Researcher: The binder covers a strand near the N-terminus of its target, a (2E)-enoyl-[ACP] glycyltransferase from Archangiaceae.

The target sequence is MFDEVRLKRRIEGKQALLDEVLKPYKPNCHYLKSAFVEYTDDAISSLTSGQPSTGVMTAWGQFSIPESCYIAATGHFNAVEYNICYNQLGYYLLAECFQHRLLAPALDWTYSEYLHRQLPDCLIVEFSSAFRKPINSLDFQGMVSFDVVKVKSKATFIQTSCSFSDAQGGRAEGGALLALLHNTAAPRK

The starting design, a 93-residue minibinder, is SLRPYDLSDPDDLEYLKENYKEFDFDLKGRKAILFAGVSDAKDEDGEDVKRLEYYLYVKKDGKFKLRKAVETDFPPDTNGTISFTENNELVVS

This is the structural model for those sequences.
Amino acid sequence: MFDEVRLKRRIEGKQALLDEVLKPYKPNCHYLKSAFVEYTDDAISSLTSGQPSTGVMTAWGQFSIPESCYIAATGHFNAVEYNICYNQLGYYLLAECFQHRLLAPALDWTYSEYLHRQLPDCLIVEFSSAFRKPINSLDFQGMVSFDVVKVKSKATFIQTSCSFSDAQGGRAEGGALLALLHNTAAPRK
Amino acid sequence: SLRPYDLSDPDDLEYLKENYKEFDFDLKGRKAILFAGVSDAKDEDGEDVKRLEYYLYVKKDGKFKLRKAVETDFPPDTNGTISFTENNELVVS
Repeated sequence: MFDEVRLKRRIEGKQALLDEVLKPYKPNCHYLKSAFVEYTDDAISSLTSGQPSTGVMTAWGQFSIPESCYIAATGHFNAVEYNICYNQLGYYLLAECFQHRLLAPALDWTYSEYLHRQLPDCLIVEFSSAFRKPINSLDFQGMVSFDVVKVKSKATFIQTSCSFSDAQGGRAEGGALLALLHNTAAPRK
Repeated sequence: SLRPYDLSDPDDLEYLKENYKEFDFDLKGRKAILFAGVSDAKDEDGEDVKRLEYYLYVKKDGKFKLRKAVETDFPPDTNGTISFTENNELVVS
């Protein structure tokens, strides 16, 4: 519990970086419209301490899903859309982390290397979601937080939490365990 | 470097108000003042950095007393914009 001033660095969102992160998605599935990242100066040491840490490395995003990419409109933000939005904001958070070396020394990919690994080497191992009150899918916001980082020989694991909300009290929340594969096999080029 | 500025000293108070951004807020029911500034500096290796300094004062027994002084360095491409949130967070962009 903090009873003093907390220092945070904010990395303001850049459209060019968001466009690169979302490039693998079909154009009608670019649900994340803008994002920024905040972190504390002790974030990686807190994350690797073995205790969950709240609010030390977080991405915030604005979202809109004017139409579903796979089903007729249900009128509600659904579990498939939750997963897509989590992934897009999580990828954005990872991209900013590697561009600014925020996960060093635990994992220190270059940004260019991250973009190569974004799809094949960044895996969801566990995923959970709870839908508390329906969310207006046309206009809502989300948050992804890195809470624990554990480095193993073959992968770096990141425990994350996530929430989405709208202005009318719609709310969903959950988490995911990510595995970032070290993959040290022969050079790709 | 950090200095133990005393708010009861009018020269120290004038210096802080002229050179730092001031935030007045409530800290767990006590009145508090934060002075914060970002400047261009060089680290111990001579590399450019943006240097944040902040001083936190909390009212005790009718007087503001220095609670904490912090100096930390940020990458040189930091804009140096400072804001303060309702959750008592000092944010450097």

How do they meet?

Modeller: Every structure and outcome here is a model's prediction, plausible but unverified by measurement. The binder's sixth strand pairs with the target's strand through backbone hydrogen bonds to Arg6, Lys8 and Arg10. Hydrophobic binder side chains cover the target's Val5 and Leu7, amid charged neighbours. This design is our first template, and any candidate that beats the template replaces it.

Researcher: Is the binder improved by Leu90Thr/Val92Trp?

Modeller: It appears not; predicted binding is far worse, with no reliable placement on the target. Both binder residues belong to the pairing strand. Leu90 bonds to the backbone of Arg6 and Lys8 and rests against Leu7, while Val92 bonds to Lys8 and Arg10. Threonine offers Leu7 less hydrophobic surface and tryptophan may crowd the pairing, but either could be responsible.

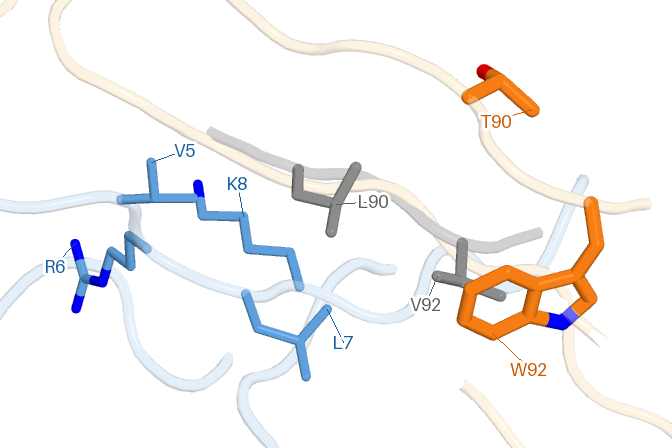
Leu90Thr/Val92Trp laid onto the template's pose near the target's Val5 to Lys8, with old side chains gray, new ones orange and target residues blue. Throughout, dashed lines are the polar contacts of just the one model drawn; a bond that most other predictions lack is treated as absent in the text.

Researcher: How would you tag Asn88Ile/Val91Asp: better, worse or tie?

Modeller: Worse, by a wide predicted margin, and the pose is uncertain. In the same binder strand, Asn88 makes a backbone bond to the target's Arg6, and Val91 lies against Arg10. Aspartate might seem suited to an arginine, but it forms strands poorly and could be repelled by the target's nearby Glu38.

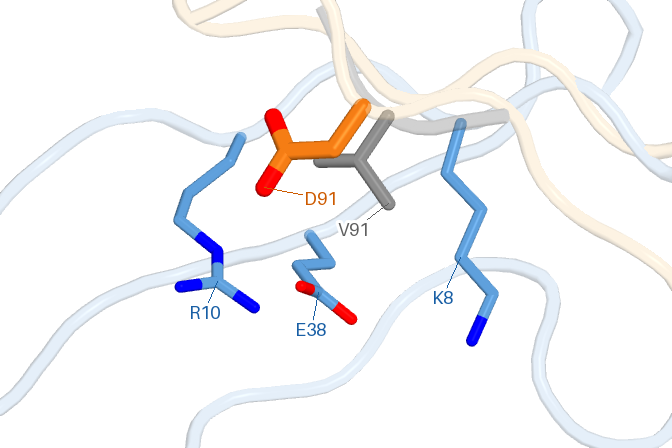
Val91Asp laid onto the template's pose, with the target's Lys8, Arg10 and Glu38.

Researcher: Is Leu52Val/Val91Ile predicted to improve on the template?

Modeller: Yes, an improvement, so it becomes the template. Val52, in the binder's third strand, keeps leucine's contact with the target's Leu7. Ile91 now reaches Lys8 as well as Arg10, plausibly because its extra carbon meets the hydrocarbon stems of those long side chains. Elsewhere, the binder's Tyr54 gains contact with Val5, Phe74 touches Lys8, and Thr72 hydrogen-bonds to Asp41. The two substitutions share the credit.

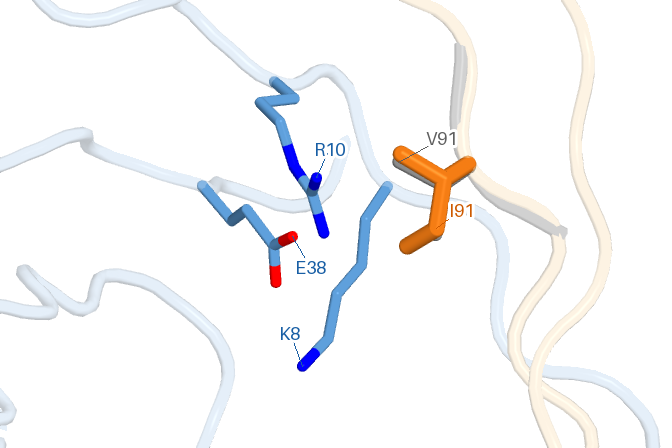
Val91Ile beside the target's Lys8, Arg10 and Glu38.

Researcher: Does Tyr54Glu/Ile91Tyr improve the binder?

Modeller: It appears not; the prediction is much poorer, and no dependable complex emerges. Glutamate puts a charge in the binder's third strand where a ring covered the target's hydrophobic Val5. Tyrosine at 91 may be too bulky for isoleucine's place against Lys8 and Arg10.

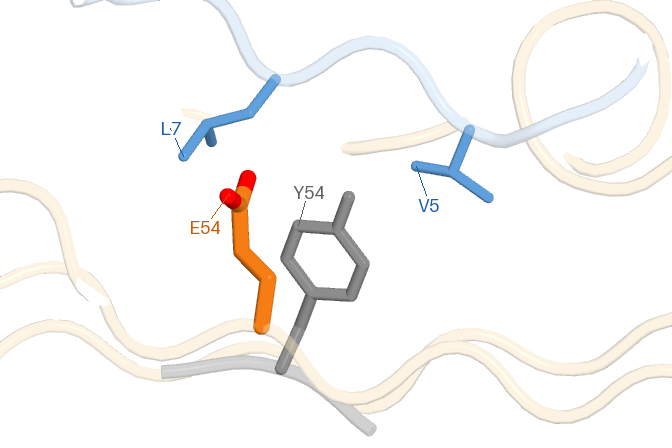
Tyr54Glu laid onto the template's pose, with the target's Val5 and Leu7.

Researcher: Better, worse or tie for Lys68Ile/Thr72Leu?

Modeller: Worse, as modelled. Both sit in the binder's fourth strand. Lys68 forms a salt bridge with the target's Glu4, which Ile68 only grazes. Leu72 still touches Asp41 but cannot make threonine's hydrogen bond, and Phe74 loses Lys8. Giving up polar interactions with little in return probably explains the decline.

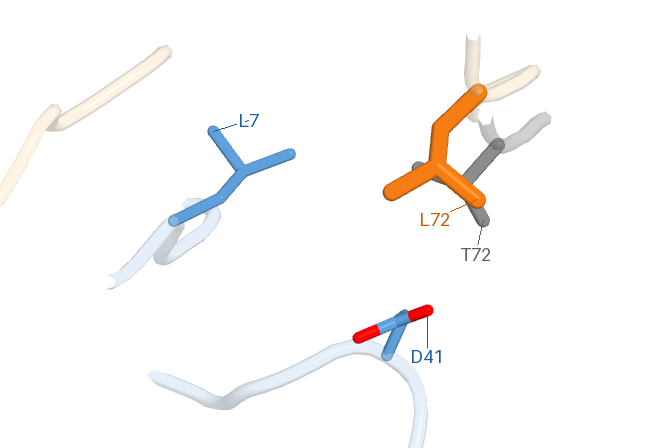
Thr72Leu near the target's Leu7 and Asp41.

Researcher: Would Asp77Asn/Glu89Gln be an advance on the template?

Modeller: No, a predicted step backward. Asp77, in a binder loop, forms a salt bridge with the target's Arg9, and Glu89, in the pairing strand, forms one with Lys8. The amides keep roughly the same shapes and still hydrogen-bond to those partners. That suggests negative charge itself matters at one or both positions.

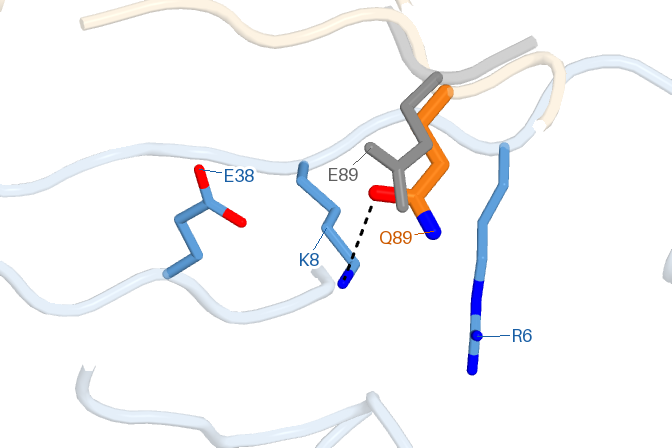
Glu89Gln with the target's Arg6, Lys8 and Glu38.

Researcher: Is the binder improved by Val52Met/Phe74Trp?

Modeller: It appears not; predicted binding falls sharply, and the binder's position is unresolved. Its Val52 touches the target's Leu7, while Phe74, in the fourth strand, lies across Leu7, Lys8 and Arg9. Both replacements are hydrophobic but larger, so they may overfill the space around Leu7.

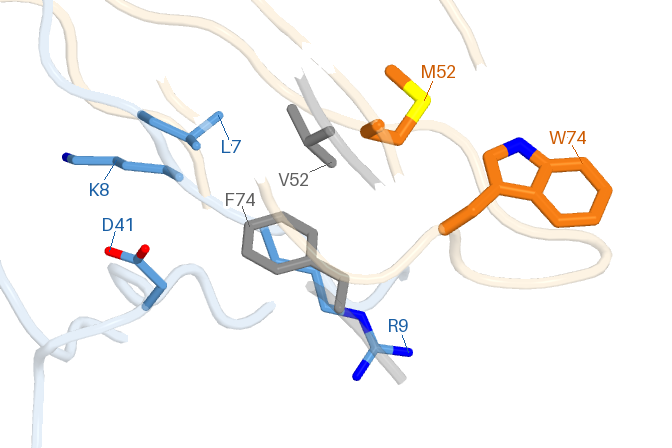
Val52Met/Phe74Trp laid onto the template's pose, with the target's Leu7, Lys8, Arg9 and Asp41.

Researcher: Which tag fits Pro75Ile/Asp77Leu?

Modeller: Worse, and greatly so in the prediction. Both binder loop residues meet the target's Arg9, Pro75 by touch and Asp77 through its salt bridge. Ile75 makes a backbone hydrogen bond to that arginine and Leu77 leans against it, but the charge pairing goes, as does Phe74's contact with Lys8. Removing proline may also loosen the loop.

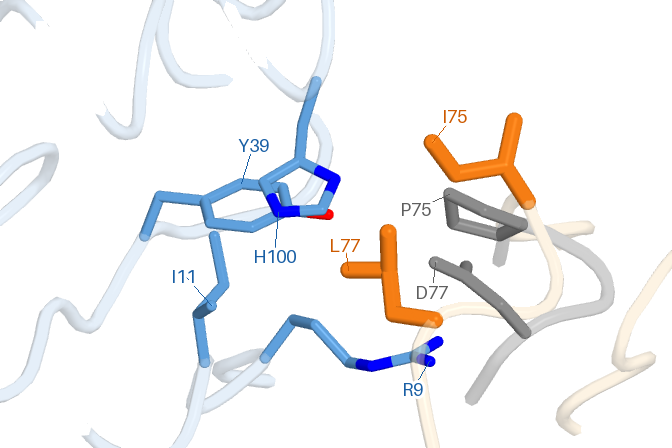
Pro75Ile/Asp77Leu with the target's Arg9, Ile11, Tyr39 and His100.

Researcher: Is Tyr54Trp/Leu90Trp expected to beat the template?

Modeller: No, a large step backward, without a trustworthy pose. The binder's Tyr54 and Leu90 cover the target's Val5 and Leu7 respectively. Tryptophans there could hold the strands too far apart for the backbone bonds of residue 90 to form.

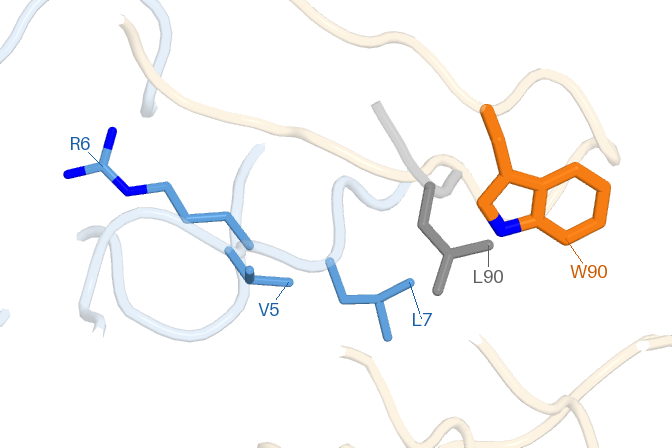
Leu90Trp with the target's Val5, Arg6 and Leu7.

Researcher: Does Val52Asp/Thr72Val make a better binder?

Modeller: It appears not; the modelled result is far worse, with no settled docking. Aspartate at binder position 52 would bury a charge against the target's Leu7, the likelier problem on chemical grounds. Valine at 72 also removes the hydroxyl that bonds to Asp41.

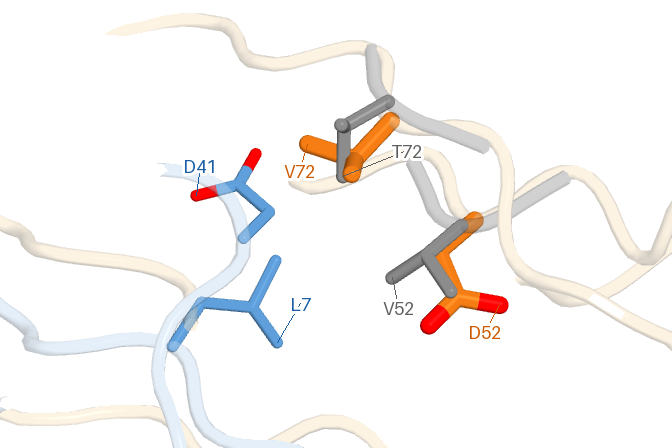
Val52Asp/Thr72Val laid onto the template's pose, with the target's Leu7 and Asp41.

Researcher: How do you tag Ile91Lys/Ser93Arg?

Modeller: Much worse in the prediction, and the binder cannot be placed reliably. Its Ile91 lies against the target's Lys8 and Arg10, and its terminal Ser93 hydrogen-bonds to Glu12. Arginine could in principle pair with that glutamate, but both substitutions bring positive charge to an already basic strand, so repulsion is plausible.

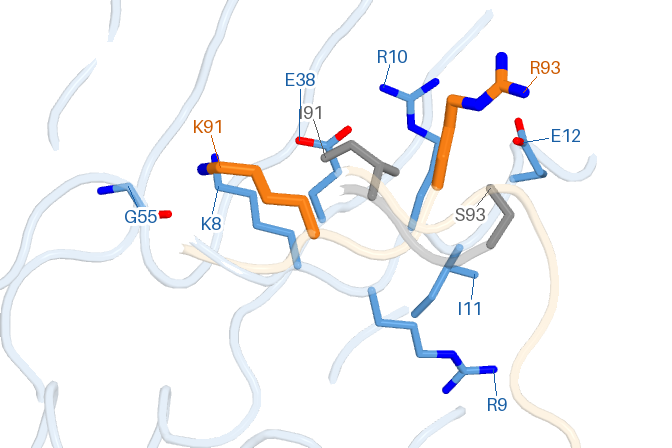
Ile91Lys/Ser93Arg laid onto the template's pose, with the target's Lys8 to Glu12, Glu38 and Gly55.

Researcher: Is Thr72Ile/Ile82Leu predicted to improve on the template?

Modeller: Yes, an improvement, and both substitutions carry forward. The binder's Ile72 gives up the hydrogen bond to the target's Asp41 but still touches it, and now reaches Leu7. Residue 82, in the fifth strand, has no lasting target contact before or after. The binder's Thr78 and Val92 settle against Arg9, while Pro75 leaves it and Phe74 leaves Lys8. Fuller cover of Leu7 may explain the gain, though Leu82 could help indirectly. Evidently the Asp41 hydrogen bond is dispensable.

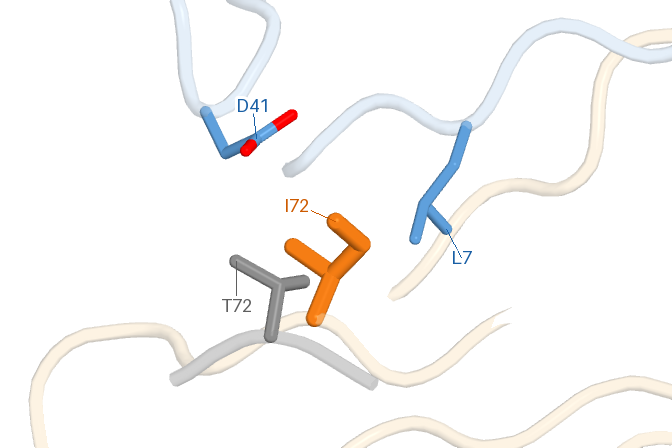
Thr72Ile beside the target's Leu7 and Asp41.

Researcher: Is this template improved by Leu34Phe/Leu90Ile?

Modeller: It appears not; predicted binding worsens greatly. Phe34, in the binder's second strand, still touches the target's Val5. Ile90 keeps the backbone bonds and Leu7 contact and adds Val5. The binder's Pro75 and Glu89 gain contact with Arg9 and Lys8, but Tyr54 loses Val5. Crowding there is possible, although the contacts do not account for so large a drop.

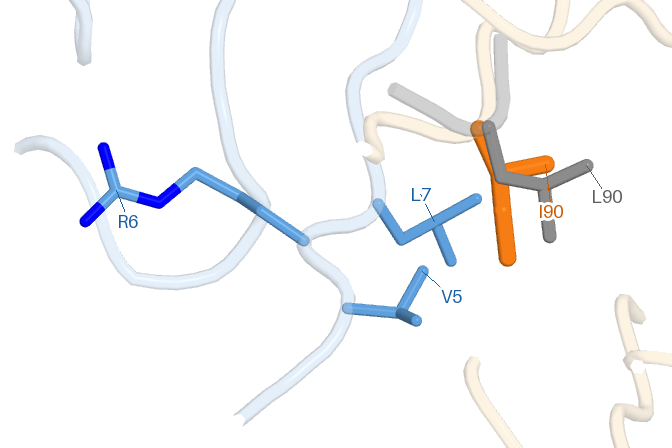
Leu90Ile with the target's Val5, Arg6 and Leu7.

Researcher: Better, worse or tie for Tyr54Arg/Ser93Gly?

Modeller: Worse, by a large computed margin. The binder's Arg54 forms a salt bridge with the target's Asp3 and a hydrogen bond to the backbone of Val5, replacing tyrosine's hydrophobic contact. Ser93 only brushes Arg10 and Glu12 in this template, and glycine brushes just Arg10. Little changes at that end, so I suspect the new polar bonds fail to repay uncovering Val5.

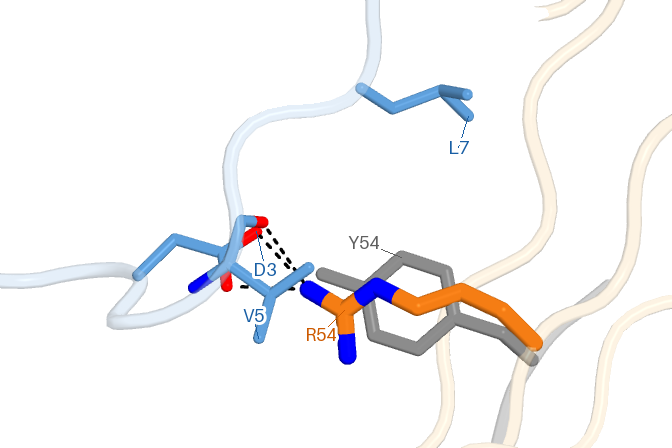
Tyr54Arg with the target's Asp3, Val5 and Leu7.

Researcher: Would Val52Ile/Glu89Leu be an improvement?

Modeller: No, a major predicted setback, with the pose in doubt. Leucine at binder position 89 removes a like charge near the target's Glu38, but also the salt bridge to Lys8. Isoleucine at 52 adds only one carbon beside Leu7. The lost bridge seems the likelier cause, though neither substitution appears alone.

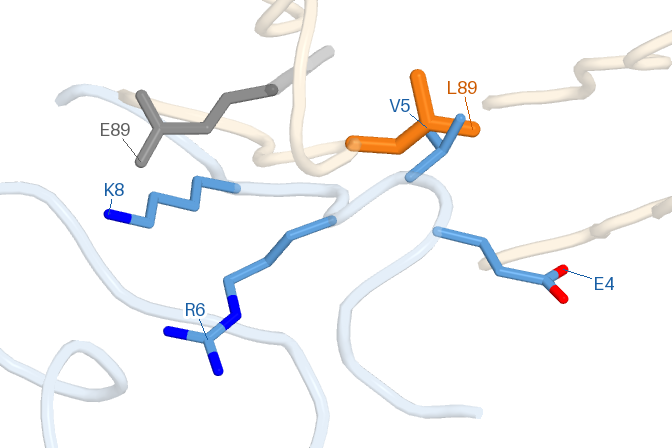
Glu89Leu laid onto the template's pose, with the target's Glu4, Val5, Arg6 and Lys8.

Researcher: Does Tyr54Val/Asp73Gln improve the binder?

Modeller: It appears not; the prediction is far poorer. The binder's Val54 touches the target's Phe2 instead of Val5, and Gln73, in the fourth strand, loses aspartate's faint contact with Asp41. Val52 also leaves Leu7, and Val92 leaves Arg9. Shrinking residue 54 may let the whole interface shift.

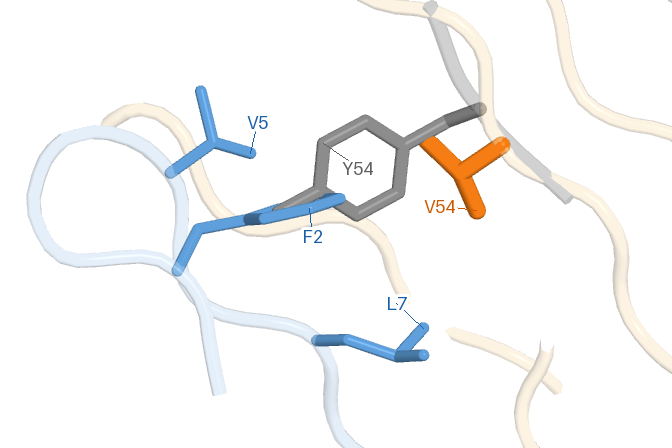
Tyr54Val with the target's Phe2, Val5 and Leu7.

Researcher: Which design is best overall?

Modeller: The one carrying Leu52Val/Thr72Ile/Ile82Leu/Val91Ile, predicted to be far better than the start, with a confidently modelled interface.

Its sequence is SLRPYDLSDPDDLEYLKENYKEFDFDLKGRKAILFAGVSDAKDEDGEDVKRVEYYLYVKKDGKFKLRKAVEIDFPPDTNGTLSFTENNELIVS

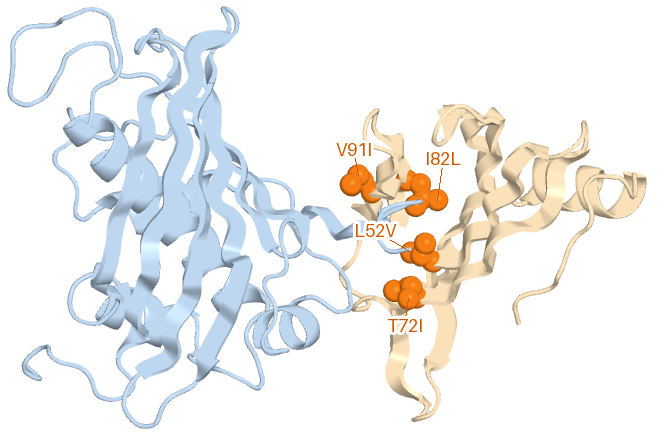
The final complex, with the target pale blue, the binder pale orange and the side chains that differ from the start as orange spheres.

Researcher: What does this target want from a binder?

Modeller: The predictions favor a strand, binder residues 88 to 92, paired with the backbone of the target's Arg6, Lys8 and Arg10, with Ile91 along the lysine and arginine stems. They favor closely fitted hydrophobic cover: the binder's Phe25, Leu34, Tyr54 and Leu56 over Val5, and Val52, Ile72, Phe74 and Leu90 around Leu7. Complementary charges border that patch, with the binder's Asp77 at Arg9, Glu89 at Lys8 and Arg67 at Glu4.

Since substitutions come in pairs, individual preferences remain inferences. Still, the predictions argue against tryptophans in the hydrophobic patch, charges at binder positions 52, 54 or 91, replacing Tyr54 or Leu90, and neutralising the acids at 77 and 89.